# Shaping a nanobody against an HPt domain

The starting design is a nanobody modelled against the helices and a short acidic loop of its target, an HPt domain-containing protein from Echinicola. All structures and outcomes here are computed rather than measured, so real binding may differ.

Target sequence: MPNMIKSRNINMDKVHEMSEGDMEFQKELLQAIASSVEELKDRYEEAMAQRDEDLLHQARHKVRPTVTIFELRNLSQVLDEGKQIIRHDELEEKINVHHEQFLKVIDELLREIHEMNE

Starting nanobody: EVQLVESGGGVVQPGGSLRLSCAASGFDLSSYISYWYRQAAGIERELIARINSTGGINYVDSVKGRFTISRDNSENTMYLQMNSLRAEDTGLYYCAKSTIEAILTGIPYIWGQGTLVTVSS

Residues are numbered sequentially along each chain, not by an antibody scheme.

In the binder's CDR2 loop, R50, N52 and N58 gather around target D22, while framework residue L47 rests against target E20. In CDR3, I100, I103 and L104 cover a mostly hydrophobic target surface that includes M18, F25, L29, A32, I33 and F70. The binder's own I33, in CDR1, also meets target F25. Each design below is made from the current lead, the best so far, and compared with it.

## CDR2 and the acidic loop

Consider D28->T with N52->R in the binder. Does the pair raise, lower, or preserve binding? Prediction: it raises binding, and this design becomes the current lead.

Binder N52 offers target D22 a hydrogen bond. The longer, positively charged arginine forms salt bridges with target D22 and E28 and lies against F25. Nearby, binder R50 gains a salt bridge to target E20, though hydrogen bonds to the target backbone at M18 and E20 are lost. Binder position 28, in CDR1, has no stable contact either way, making R52 the likelier contributor.

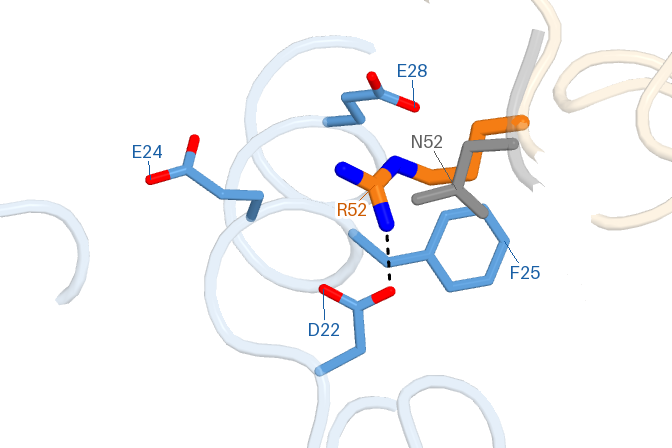
N52->R beside target D22, E24, F25 and E28, with the old side chain gray, the new one orange and target residues blue. The close-ups each come from a single predicted structure, whose polar contacts are dashed; only those that persist from model to model count as bonds in the text.

Can R50->M be regarded as beneficial for engaging the target? Prediction: no, it is highly detrimental.

Binder R50 forms salt bridges with target E20 and D22, hydrogen-bonds to the S19 backbone and touches F25. Methionine is long but uncharged, and with it the binder cannot be placed reliably. Losing those polar links is the probable cause.

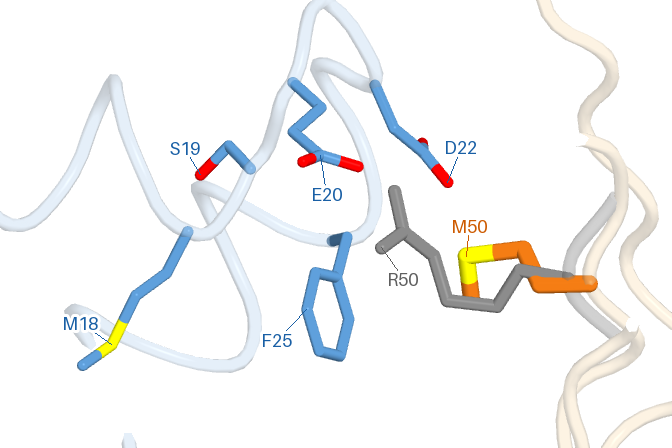
R50->M laid onto the earlier design's pose, near target S19, E20, D22 and F25.

Does R52->N disrupt association with the target? Prediction: yes, association is weakened.

The salt bridges to target D22 and E28 disappear, and asparagine finds no lasting partner. Because binder T28 stays in place, this reversal points to R52 as a source of the earlier gain.

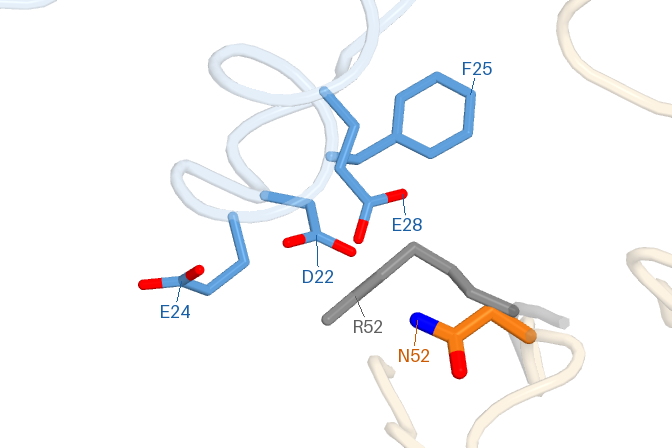
R52->N beside target D22, E24, F25 and E28.

After R50->N, how well does the nanobody bind? Prediction: probably far less well than before.

No convincing bound arrangement emerges. Asparagine can donate hydrogen bonds, but it presumably lacks the reach and charge to span target S19, E20 and D22 as arginine does.

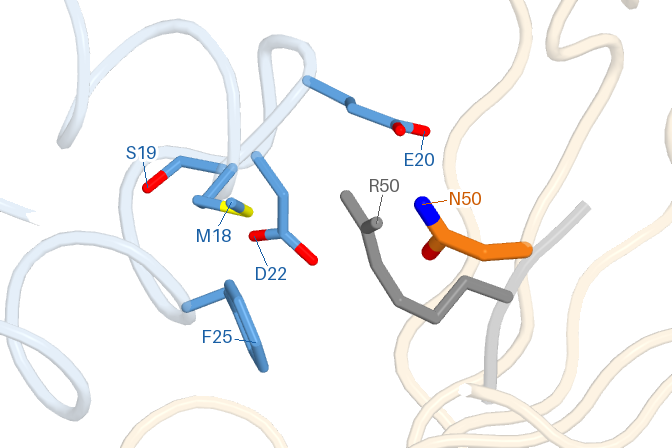
R50->N with target M18, S19, E20, D22 and F25.

Does R50->K together with N58->F hurt binding? Prediction: no, it helps, and both changes enter the current lead.

Lysine keeps the salt bridge to target D22 while giving up arginine's contacts with S19, E20 and F25. At binder position 58, the aromatic ring covers target G21 as well as D22. Glycine leaves its backbone accessible, which may suit a flat ring. Neither change is tested alone, but a positive charge at 50 appears sufficient in this setting.

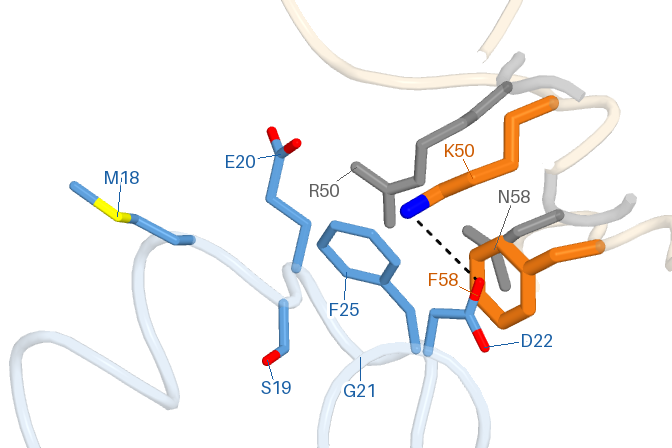
R50->K and N58->F around target S19, E20, G21, D22 and F25.

## CDR3 and CDR2 along the helices

Consider R52->N with L104->K. Is binding raised, lowered, or preserved? Prediction: it is sharply lowered.

In the current lead, R52 pairs with target D22, E24 and E28, and L104 nestles among target L29, A32, I33 and F70. The new design has no dependable placement. Burying lysine's charge in that oily patch is probably costly, although R52->N has already proved unfavorable alone.

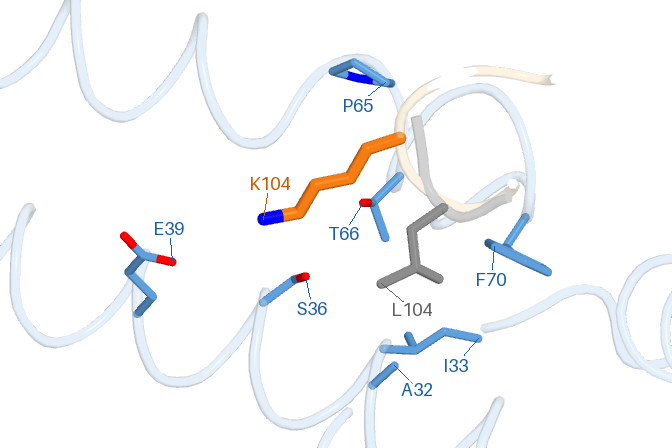
L104->K near target A32, I33, T66 and F70.

Can I100->T with Y109->N be counted as beneficial? Prediction: no, the pair is strongly detrimental to binding.

Binder I100 leans on target F25 and E28, whereas Y109 only grazes target E20. With smaller polar residues at both CDR3 positions, the complex becomes uncertain. Lost hydrophobic contact at 100 is plausible, but the tyrosine could also support the loop's shape.

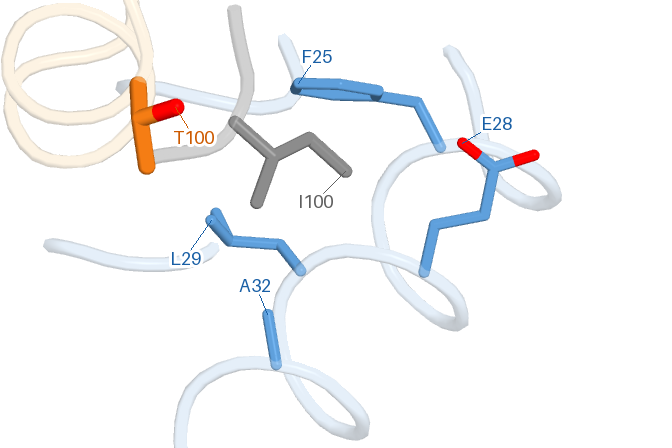
I100->T laid onto the earlier design's pose, beside target F25, E28, L29 and A32.

Does T105->Q disrupt association with the target? Prediction: no, it promotes association, and Q105 joins the current lead.

Threonine at this CDR3 position merely brushes target P65 and I69. Glutamine carries its polar group farther out and hydrogen-bonds to the backbone of target K62, a new link that likely explains the gain.

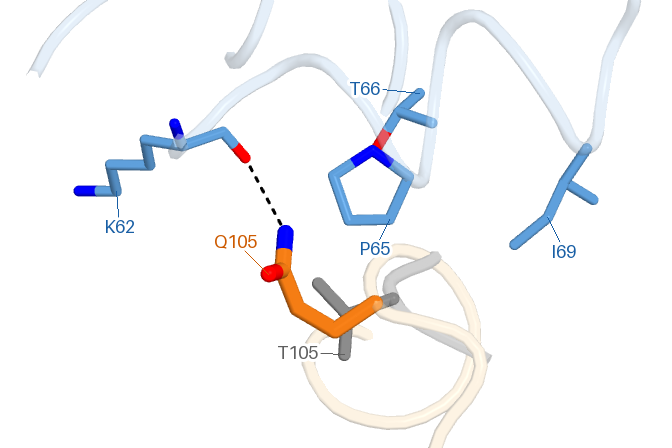
T105->Q with target K62, P65, T66 and I69.

After R52->K and S53->G, how well does the nanobody bind? Prediction: probably much less well than before.

Lysine forms salt bridges with target E24 and E28 in place of arginine's bridge to D22. Binder F58 loses target G21 and D22, and binder Q105 loses its bond to target K62. Position 53 has no stable contact before or after, though glycine might loosen CDR2. Either change could be responsible; keeping the charge does not protect this design.

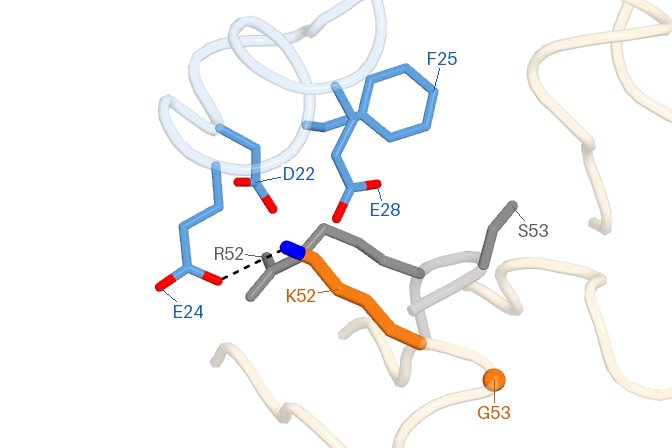
R52->K and S53->G near target D22, E24, F25 and E28.

Does R52->S hurt binding? Prediction: no, binding is essentially unchanged, and the current lead keeps R52.

Serine gives up the salt bridge to target D22 and the contact with E24, with nothing in their place. The contacts do not explain why this is tolerated when asparagine is not. The lead has since acquired K50, F58 and Q105, so arginine's value may depend on its surroundings.

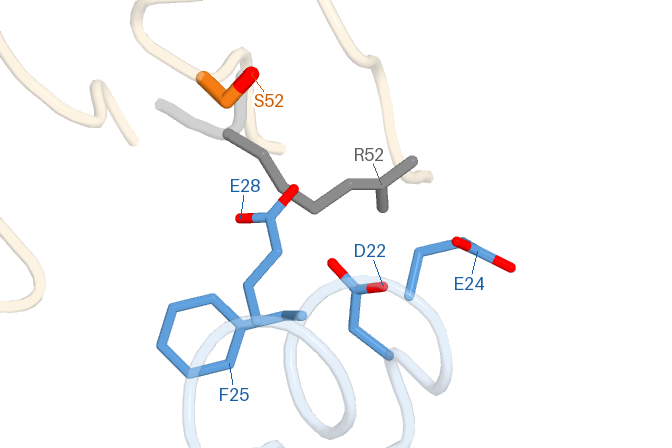
R52->S beside target D22, E24, F25 and E28.

Consider L104->N. Does it raise, lower, or preserve binding? Prediction: it lowers binding greatly.

Binder L104 presses its side chain against target A32 and I33 while its backbone hydrogen-bonds to T66. Asparagine is similar in size but polar, and it leaves no trustworthy binding mode. This single change suggests that hydrophobic burial here anchors CDR3.

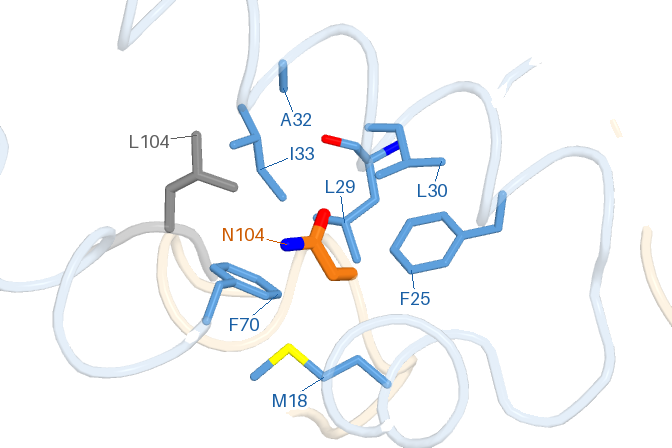
L104->N laid onto the earlier design's pose, among target L29, A32, I33 and F70.

Can L104->H with G106->M be regarded as beneficial? Prediction: no, it is very detrimental to binding.

Again the binder has no clear place on the target. Histidine puts a polar ring where leucine meets target A32 and I33, and methionine adds bulk where binder G106 just skims target I69. Losing leucine may be enough to explain the result, but the effects are not separated.

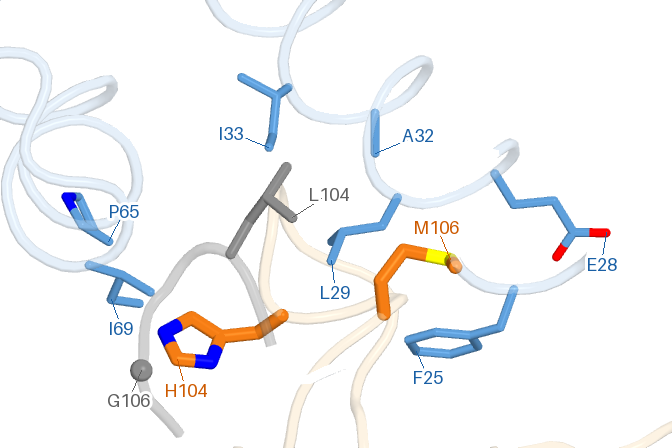
L104->H and G106->M near target L29, A32, I33, P65 and I69.

## Across the acidic and hydrophobic patches

Does combining K50->R, F58->Y and I107->T disrupt association? Prediction: no, association is promoted, and all three pass into the current lead.

Binder R50 keeps lysine's salt bridge to target D22 and recovers the contacts with S19, E20 and F25. Tyrosine preserves the ring against target G21 and D22 and adds a hydrogen bond to the G21 backbone. In CDR3, position 107 stays without a stable contact, while I103 gains target L29 and Q105 gains target P65. The richer CDR2 network is a plausible explanation, though no single change can take the credit.

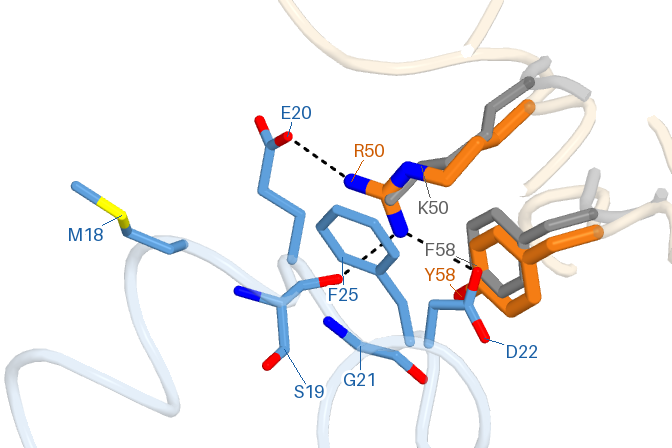
K50->R and F58->Y with target S19, E20, G21, D22 and F25.

After R52->D, L104->I and Q105->V, how well does the nanobody bind? Prediction: probably far less well than before.

No reliable complex results, and there are several suspects. Aspartate brings negative charge to where arginine meets target D22, E24 and E28. Isoleucine alters the shape facing target A32, I33 and F70, and valine's side chain cannot replace glutamine's hydrogen bond to target K62.

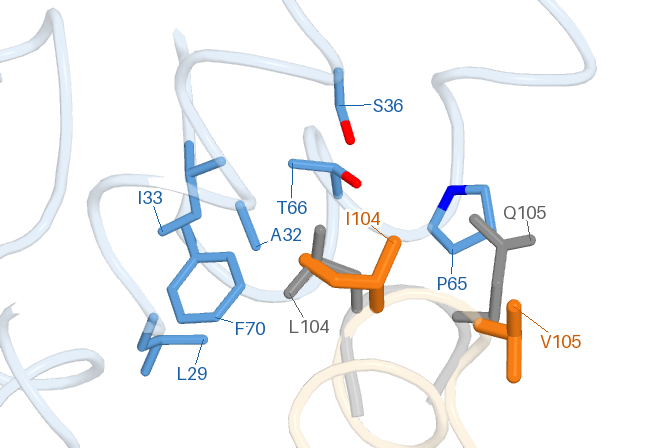
L104->I and Q105->V near target A32, I33, P65, T66 and F70.

Does S53->D hurt binding? Prediction: yes, it does.

Binder S53 sits at the fringe of target E28, and aspartate makes no lasting contact. The design slips even though binder R52 gains a salt bridge to target E28 and binder I100 reaches target L29. The contacts alone do not account for this, but repulsion from the acidic surface might.

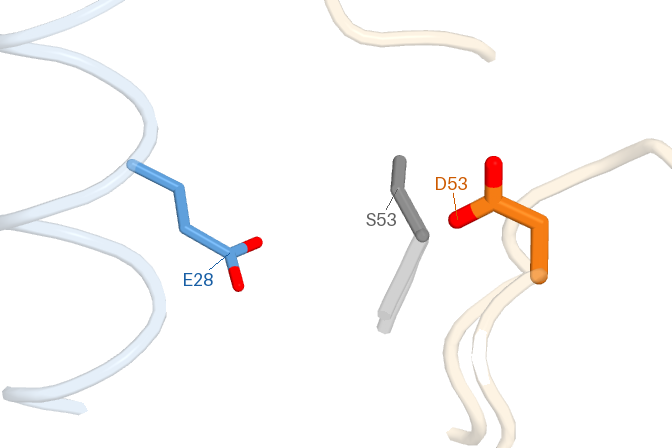
S53->D beside target E28.

Consider T54->V, I103->F and L104->I together. Do they raise, lower, or preserve binding? Prediction: they lower it substantially.

Valine lacks threonine's hydroxyl, and CDR2 position 54 loses its hydrogen bond and packing with target E28. Binder F103 still meets target M18, F25 and L29. Binder I104 keeps leucine's hydrophobic partners but loses the backbone-to-backbone bond with target T66. Farther away, binder Y37 lets go of target E20, and binder Y58 loses its bond to target G21. Altered side-chain shapes may shift the fit enough to strain these polar links.

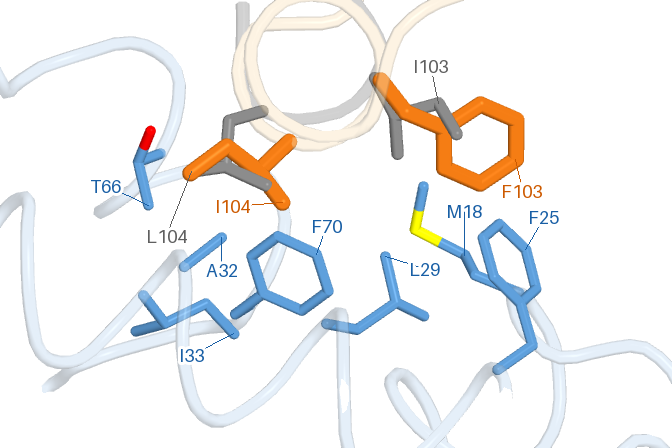
L104->I and I103->F among target M18, F25, L29, A32, I33, T66 and F70.

## The interface as a whole

The best design overall is the one produced by K50->R, F58->Y and I107->T. Relative to the start it carries D28->T, N52->R, N58->Y, T105->Q and I107->T. It is predicted to bind far better, with a confidently modelled interface.

Final nanobody: EVQLVESGGGVVQPGGSLRLSCAASGFTLSSYISYWYRQAAGIERELIARIRSTGGIYYVDSVKGRFTISRDNSENTMYLQMNSLRAEDTGLYYCAKSTIEAILQGTPYIWGQGTLVTVSS

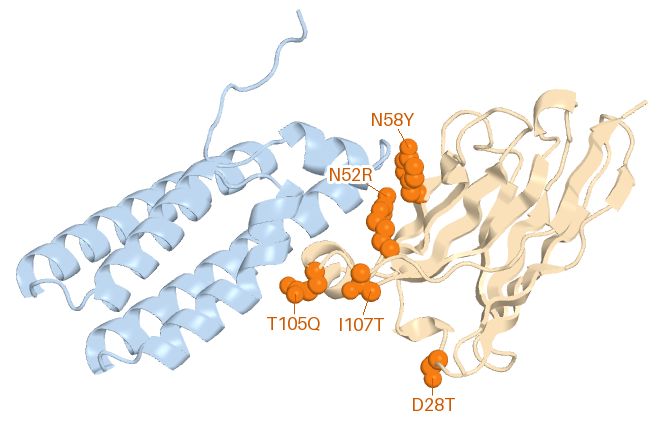
The whole final complex, with the target pale blue, the binder pale orange and side chains that differ from the start as orange spheres.

At the target's acidic loop, the predictions favor a positive charge at binder position 50 and an aromatic ring at 58, with arginine and tyrosine in the best combination. Arginine also suits 52, although serine is tolerated in one background. Binder Y37 and L47 support this region at target E20, and binder T54 offers a hydroxyl to target E28.

On the helices, the predictions favor hydrophobic side chains at binder 100, 103 and especially 104, where every design that replaces leucine fares far worse, though only asparagine is tested alone. Beside them, glutamine at 105 reaches the target backbone. The changes to avoid, by these predictions, are removing the charge at 50, placing acidic residues around 52 and 53, and putting polar or charged side chains into the hydrophobic patch.